A Nanobody on the Helical and C-Terminal Surface of a Toxin-Binding Domain

The surface covered by the binder belongs to an antitoxin Xre/MbcA/ParS-like toxin-binding domain-containing protein from Cytophagales. One side of it is helical and mostly greasy, with Tyr87, Asp96 and Trp97, and continues into a loop holding Tyr100, Leu102 and Glu104. The other side is the end of the chain, where Arg129, Ile130 and Glu131 lead into a tail of Gly133, Ile134 and Phe135. The surface therefore offers aromatic and aliphatic patches, a few charges, and exposed backbone.

Target sequence: MKTNQQLAPQLTGLRAKRPVQIKPNGLDARLNQLAQQLGVTLKELAPLLQLSESTLHRLRRQNALSGPTAERVELLQQAIQHGLRVYAGNEQALRDWLRYPLGELDGRTPLQTLTTIAGFTQVNDVLGRIEHGIFY

The binder is a nanobody, numbered here sequentially along its chain rather than by an antibody scheme.

Starting binder sequence: QVQLVETGGGLVQPGGSLRLSCTASGFGFSLFAMTWYRQAPGKQRELVAVIRPTGDSTNYTDSVRGRFTISRDNTKNMVYLQMNSLKPEDTAVYYCNVYDGDSWGQGTQVTVSS

In the starting model, CDR1 lies against the helical side and the Tyr100 loop through Gly28, Leu31 and Phe32. CDR2 bridges both sides: Pro53 and Thr54 meet Tyr87, Arg52 meets Glu131, and Val50 and Asn59 meet the tail. Tyr99 in CDR3 lies near Arg129 and Gly133. All structures and all effects on binding described here were computed; none was measured. Each variant was compared with the running best, which changed only when a variant ranked better.

1. The first replacement was G28P, in CDR1. Gly28 had no side chain to offer and met the target's Tyr100 through a backbone hydrogen bond. The variant is predicted to be advantageous, and Pro28 was carried forward. The hydrogen bond disappeared, and the proline ring rested against Tyr100 instead. A likely reason is that nonpolar contact with the aromatic ring more than repaid the lost bond.

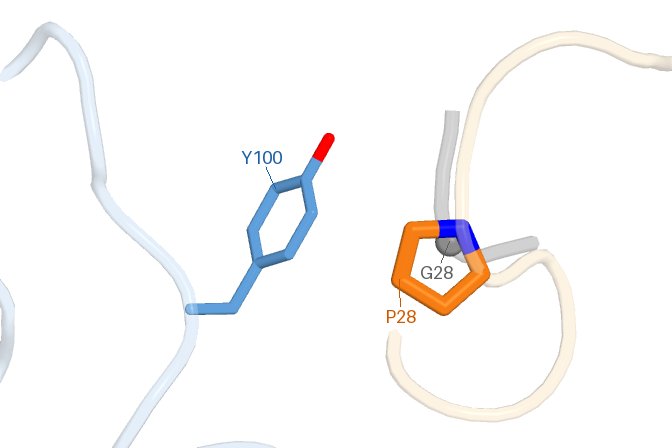
Close-up of G28P beside the target's Tyr100, with the old side chain gray, the new one orange and the target residue blue. Throughout, dashed lines are the polar contacts of just the one model drawn; the text follows the consensus of the predictions, so the two can differ.

2. L31V and F32T were made together in CDR1. Leu31 sat against the target's Tyr87, Ala93, Asp96 and Trp97, with a backbone hydrogen bond to Tyr87, while Phe32 covered Tyr100 and Leu102. The calculation strongly disfavored the pair, and the running best was kept. Neither new residue could be placed reliably against the target. Both side chains are smaller, and threonine gives up an aromatic ring, so lost nonpolar surface is a plausible cause, though the two effects cannot be separated.

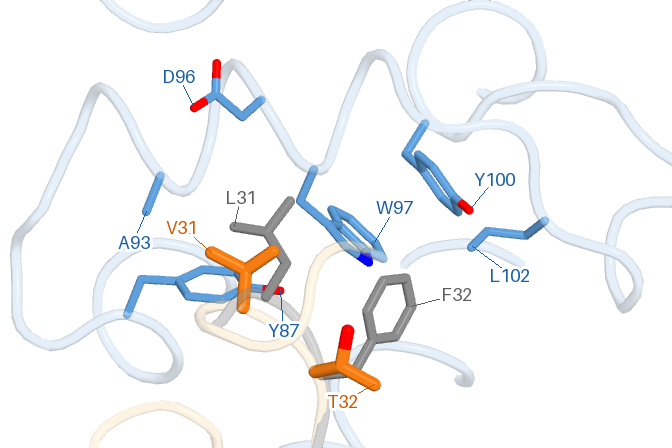
Close-up of L31V and F32T, laid onto the earlier design's pose, near target residues Tyr87, Ala93, Asp96, Trp97, Tyr100 and Leu102.

3. F27Y and S30A, also in CDR1, changed two residues at the edge of the interface. Phe27 only grazed the target's Tyr100, and Ser30 only grazed Tyr87. The pair is predicted to be tolerated, ranking level with the running best, which stayed unchanged. Both new residues kept the same marginal contacts. Adding a hydroxyl at one position and removing one at the other probably mattered little because neither side chain was much engaged.

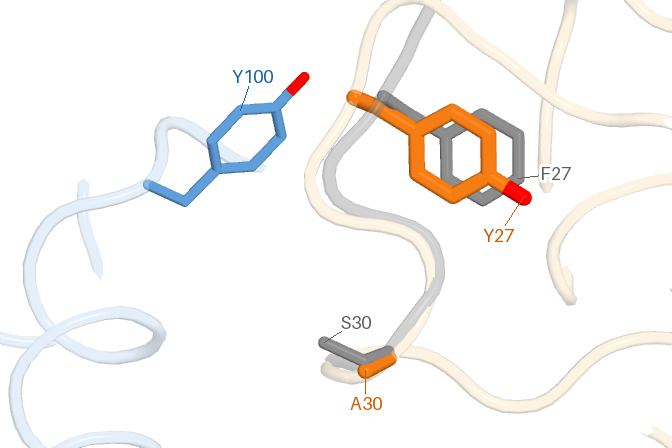
Close-up of F27Y and S30A near the target's Tyr100.

4. L31V returned, this time with V50I in CDR2. Leu31 held its place among Tyr87, Ala93, Asp96 and Trp97, and Val50 lay against the target's Gly133 and Phe135. This variant ranked far worse and was dropped. Yet Val31 and Ile50 kept the contacts of the residues they replaced. Elsewhere, the hydrogen bond from the side chain of Arg52 to the backbone of Glu131 was lost, while Asn59 gained one to the backbone of Gly133. The contacts do not account for so large a drop, nor show which replacement caused it.

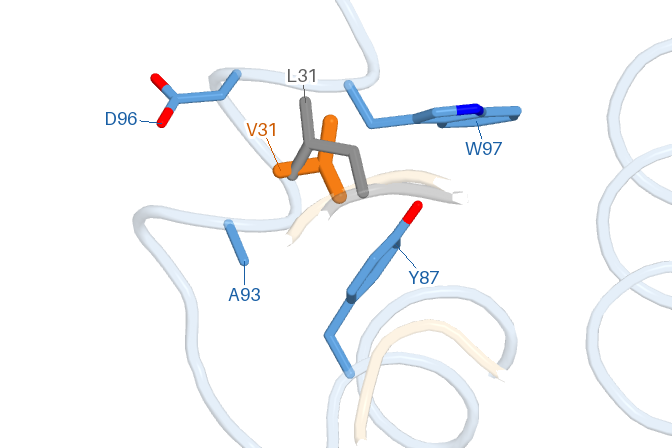
Close-up of L31V near target residues Tyr87, Ala93, Asp96 and Trp97.

5. P53A and T54S trimmed neighboring residues in CDR2. Pro53 touched the target's Tyr87 and Ile130, and Thr54 touched Tyr87. Together the replacements are predicted to be severely damaging, so Pro53 and Thr54 remained. Ala53 kept Tyr87 but lost Ile130, and Ser54 left Tyr87 for slight contact with Val86 and Ala88. Reduced nonpolar surface over Tyr87 and Ile130 probably contributed, but the pair does not reveal how much each change cost.

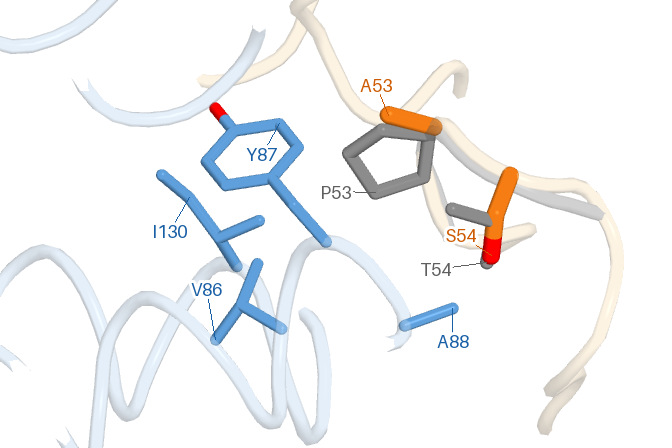
Close-up of P53A and T54S near target residues Val86, Tyr87, Ala88 and Ile130.

6. L31D tested a charged residue at the CDR1 position where Leu31 met Tyr87, Ala93, Asp96 and Trp97 and made its backbone hydrogen bond to Tyr87. It is expected to be a weaker binder, and Leu31 was kept. The binder's modelled position shifted, contact with Tyr87 and Trp97 was lost, and Asp31 came close to the target's Asp96. Placing one negative charge near another, in exchange for a greasy side chain, is the likely reason.

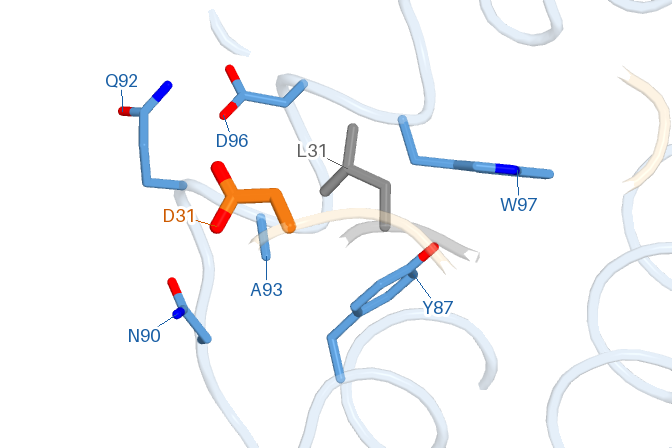
Close-up of L31D near target residues Tyr87, Asn90, Gln92, Ala93, Asp96 and Trp97.

7. P53Y put a large aromatic residue where Pro53 contacted Tyr87 and Ile130 of the target. The calculation disfavored it heavily, and the proline stayed. Tyr53 found no dependable position at the interface. Its bulk may simply not fit the space that the compact proline ring occupied.

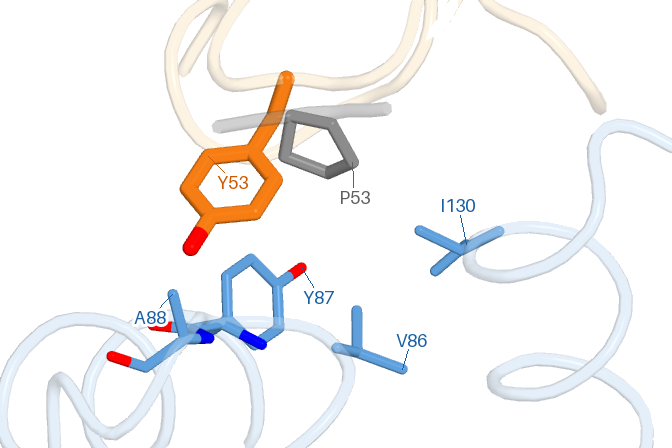
Close-up of P53Y near target residues Val86, Tyr87, Ala88 and Ile130.

8. G26A added a methyl group near the start of CDR1, where Gly26 came only marginally close to the target's Tyr100. The ranking hardly moved, and Gly26 was retained. Ala26 had no lasting contact with the target, and Leu31 lost its contact with Trp97. The small change at the rim probably had little to act on.

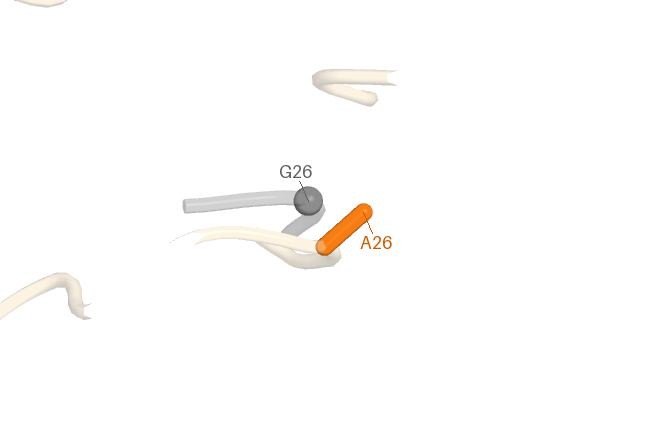
Close-up of G26A, with no target residue close enough to be drawn.

9. V50D replaced a nonpolar CDR2 residue with a charged one. Val50 had rested against Gly133 and Phe135 in the target's tail. The variant ranks better, and Asp50 entered the running best. Its side chain formed a hydrogen bond to the backbone of Ile134 and still touched Phe135, while Asn59 gained a hydrogen bond to the backbone of His132. Tyr99 lost one to Arg129. The likely advantage is that a polar side chain can use the tail's exposed backbone, which valine's cannot.

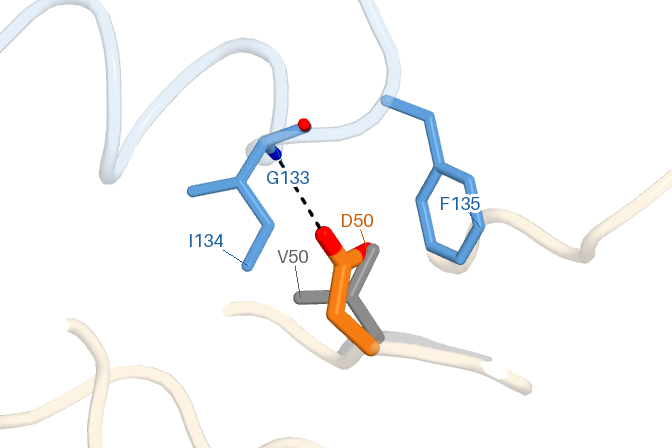
Close-up of V50D near target residues Gly133, Ile134 and Phe135.

10. P53S exchanged the proline between Tyr87 and Ile130 for a small polar residue. It is predicted to be highly damaging, and Pro53 was again kept. Ser53 had no reliable placement against the target. Serine offers less nonpolar surface to these two residues, which fits the result.

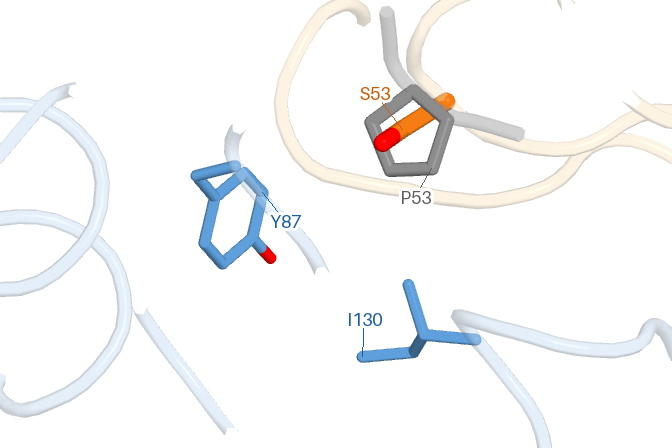
Close-up of P53S near target residues Tyr87 and Ile130.

11. F27L swapped an aromatic residue for an aliphatic one at the CDR1 position lying lightly against Tyr100. The two designs ranked about equally, so Phe27 stayed. Leu27 made the same light contact. Elsewhere, Thr35 reached Ile134, and Asp100 no longer sat near the like-charged Glu104. Position 27 seems too peripheral for the loss of its ring to matter much.

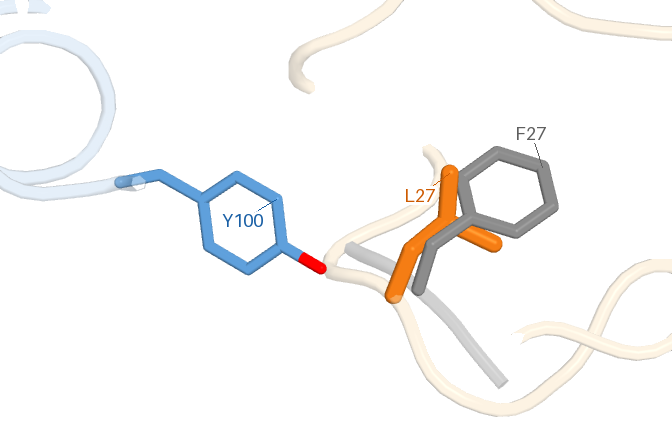
Close-up of F27L near the target's Tyr100.

12. P28T revisited the CDR1 position where Pro28 lay against the target's Tyr100. The replacement ranks worse, leaving Pro28 in place. Thr28 still touched Tyr100 and even made a backbone hydrogen bond to it, as the original glycine had. That bond evidently did not compensate in the calculation, perhaps because threonine presents a less nonpolar surface to the aromatic ring.

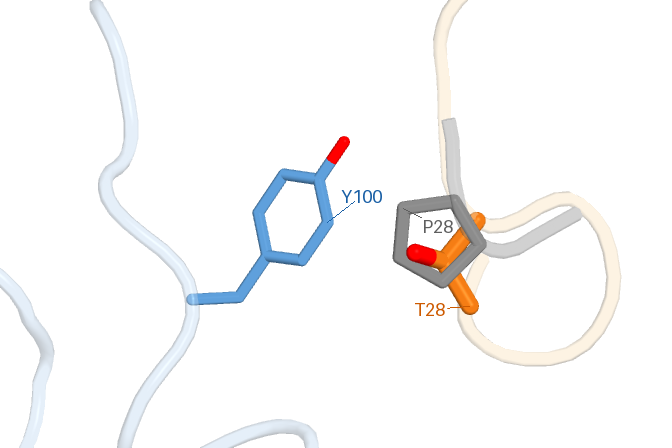
Close-up of P28T near the target's Tyr100.

13. Y99M changed the CDR3 residue that touched Glu104, Arg129 and Ile134 of the target. It is predicted to be neutral, and Tyr99 was retained. Met99 kept Arg129 and Ile134 and exchanged Glu104 for Gly133, while the neighboring Asp100 formed a salt bridge with Arg129. Methionine is also large and largely nonpolar, which may be why it could stand in for tyrosine here.

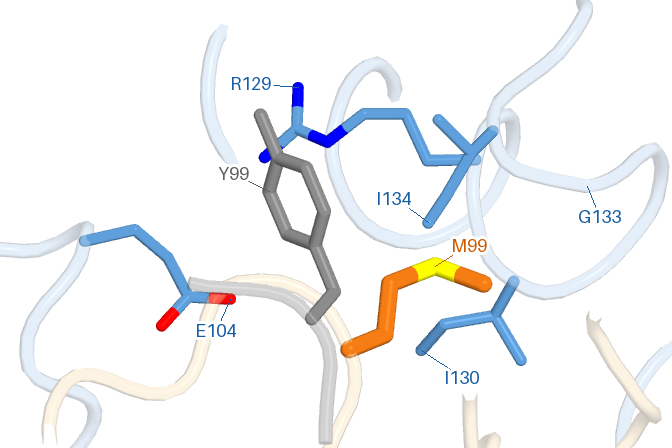
Close-up of Y99M near target residues Glu104, Arg129, Ile130, Gly133 and Ile134.

14. S30Y and A33R enlarged two CDR1 residues. Ser30 was only marginally near Tyr87, and Ala33 had no lasting contact. The pair is strongly favored by the calculation, and both replacements joined the running best. Tyr30 reached Ala93 and Asp96, with a hydrogen bond to Asp96. The side chain of Arg33 formed hydrogen bonds to the backbone of Arg129, Ile130 and Glu131 and lay against Ile130, His132 and Gly133. Asp50 lost its hydrogen bond to Ile134. Longer, polar side chains probably helped by reaching surface that the small ones left unused, but the gain cannot be divided between them.

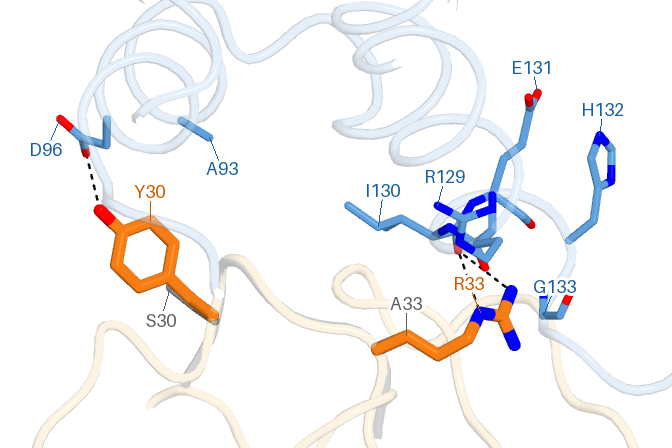
Close-up of S30Y and A33R near target residues Ala93, Asp96, Arg129, Ile130, Glu131, His132 and Gly133.

15. R33Y kept Tyr30 and altered only position 33, where Arg33 made its several backbone hydrogen bonds around Arg129 to Glu131. It is expected to be a weaker binder than the running best, so Arg33 remained. Tyr33 touched Ile130 and Gly133 and made a hydrogen bond to the backbone of Gly133 alone. Asp50 regained its bond to Ile134, but Asn59 lost its own to His132. Arginine's greater capacity for hydrogen bonding is the likely difference.

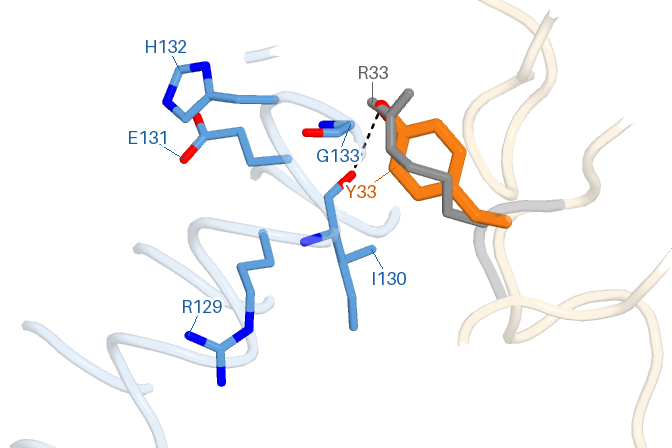
Close-up of R33Y near target residues Arg129, Ile130, Glu131, His132 and Gly133.

16. P53L offered a flexible aliphatic side chain in place of the proline touching Tyr87 and Ile130. The variant ranks far worse, and Pro53 was kept. Leu53 held on to Tyr87 but not Ile130, Thr54 lost Tyr87, and the side chain of Arg52 turned from the backbone of Glu131 to that of Val86. Since leucine is itself greasy, the compact, rigid shape of proline may matter here as well as its nonpolar character.

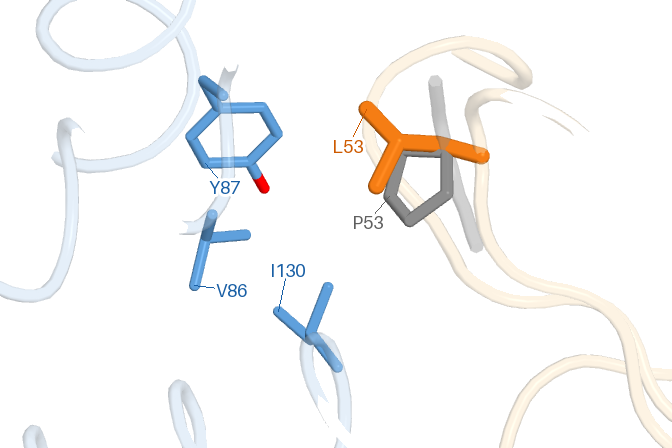
Close-up of P53L near target residues Val86, Tyr87 and Ile130.

The overall best was the design carrying G28P, S30Y, A33R and V50D, predicted to be a far stronger binder than the starting nanobody.

Final binder sequence: QVQLVETGGGLVQPGGSLRLSCTASGFPFYLFRMTWYRQAPGKQRELVADIRPTGDSTNYTDSVRGRFTISRDNTKNMVYLQMNSLKPEDTAVYYCNVYDGDSWGQGTQVTVSS

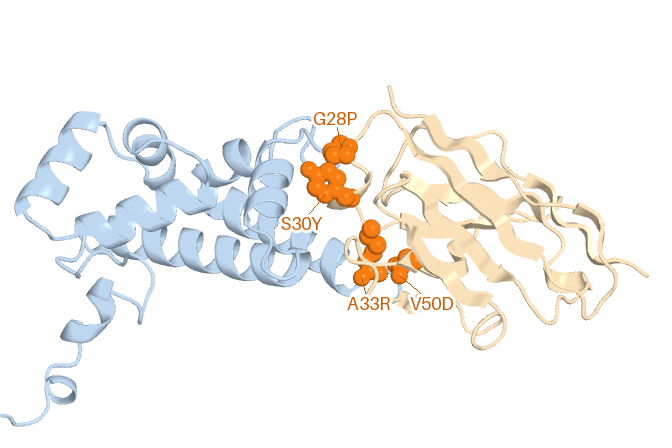
The whole final complex, with the target pale blue, the binder pale orange and the side chains that differ from the start shown as orange spheres.

What this target wants, as far as the predictions show, is a nonpolar CDR1 and CDR2 against its helical side and hydrogen-bonding side chains toward its C-terminal backbone. Position 53 was the most demanding: compact proline was favored between Tyr87 and Ile130, while tyrosine, serine and leucine each ranked far worse, as did alanine when paired with a change at 54. Position 31 favors leucine beside Tyr87, Ala93, Asp96 and Trp97. Aspartate there should be avoided near Asp96, and valine is doubtful, having been tried only in pairs that failed. At position 28, proline against Tyr100 was favored over both glycine and threonine.

Toward the tail, aspartate at position 50 was favored over valine, and arginine at 33 over tyrosine. Tyrosine at 30 reaches Asp96, but its own share of the gain is unknown. Phe32 covers Tyr100 and Leu102 and is best left alone, although its replacement was never tested separately. Arg52 and Asn59 contribute hydrogen bonds in the model but were not varied. Positions 26 and 27 tolerated the modest changes tried, and 99 accepted methionine as readily as tyrosine, so these are places for freedom rather than expected gains. Several variants kept most of their contacts and still ranked worse, so a preserved contact alone is weak evidence for a good replacement.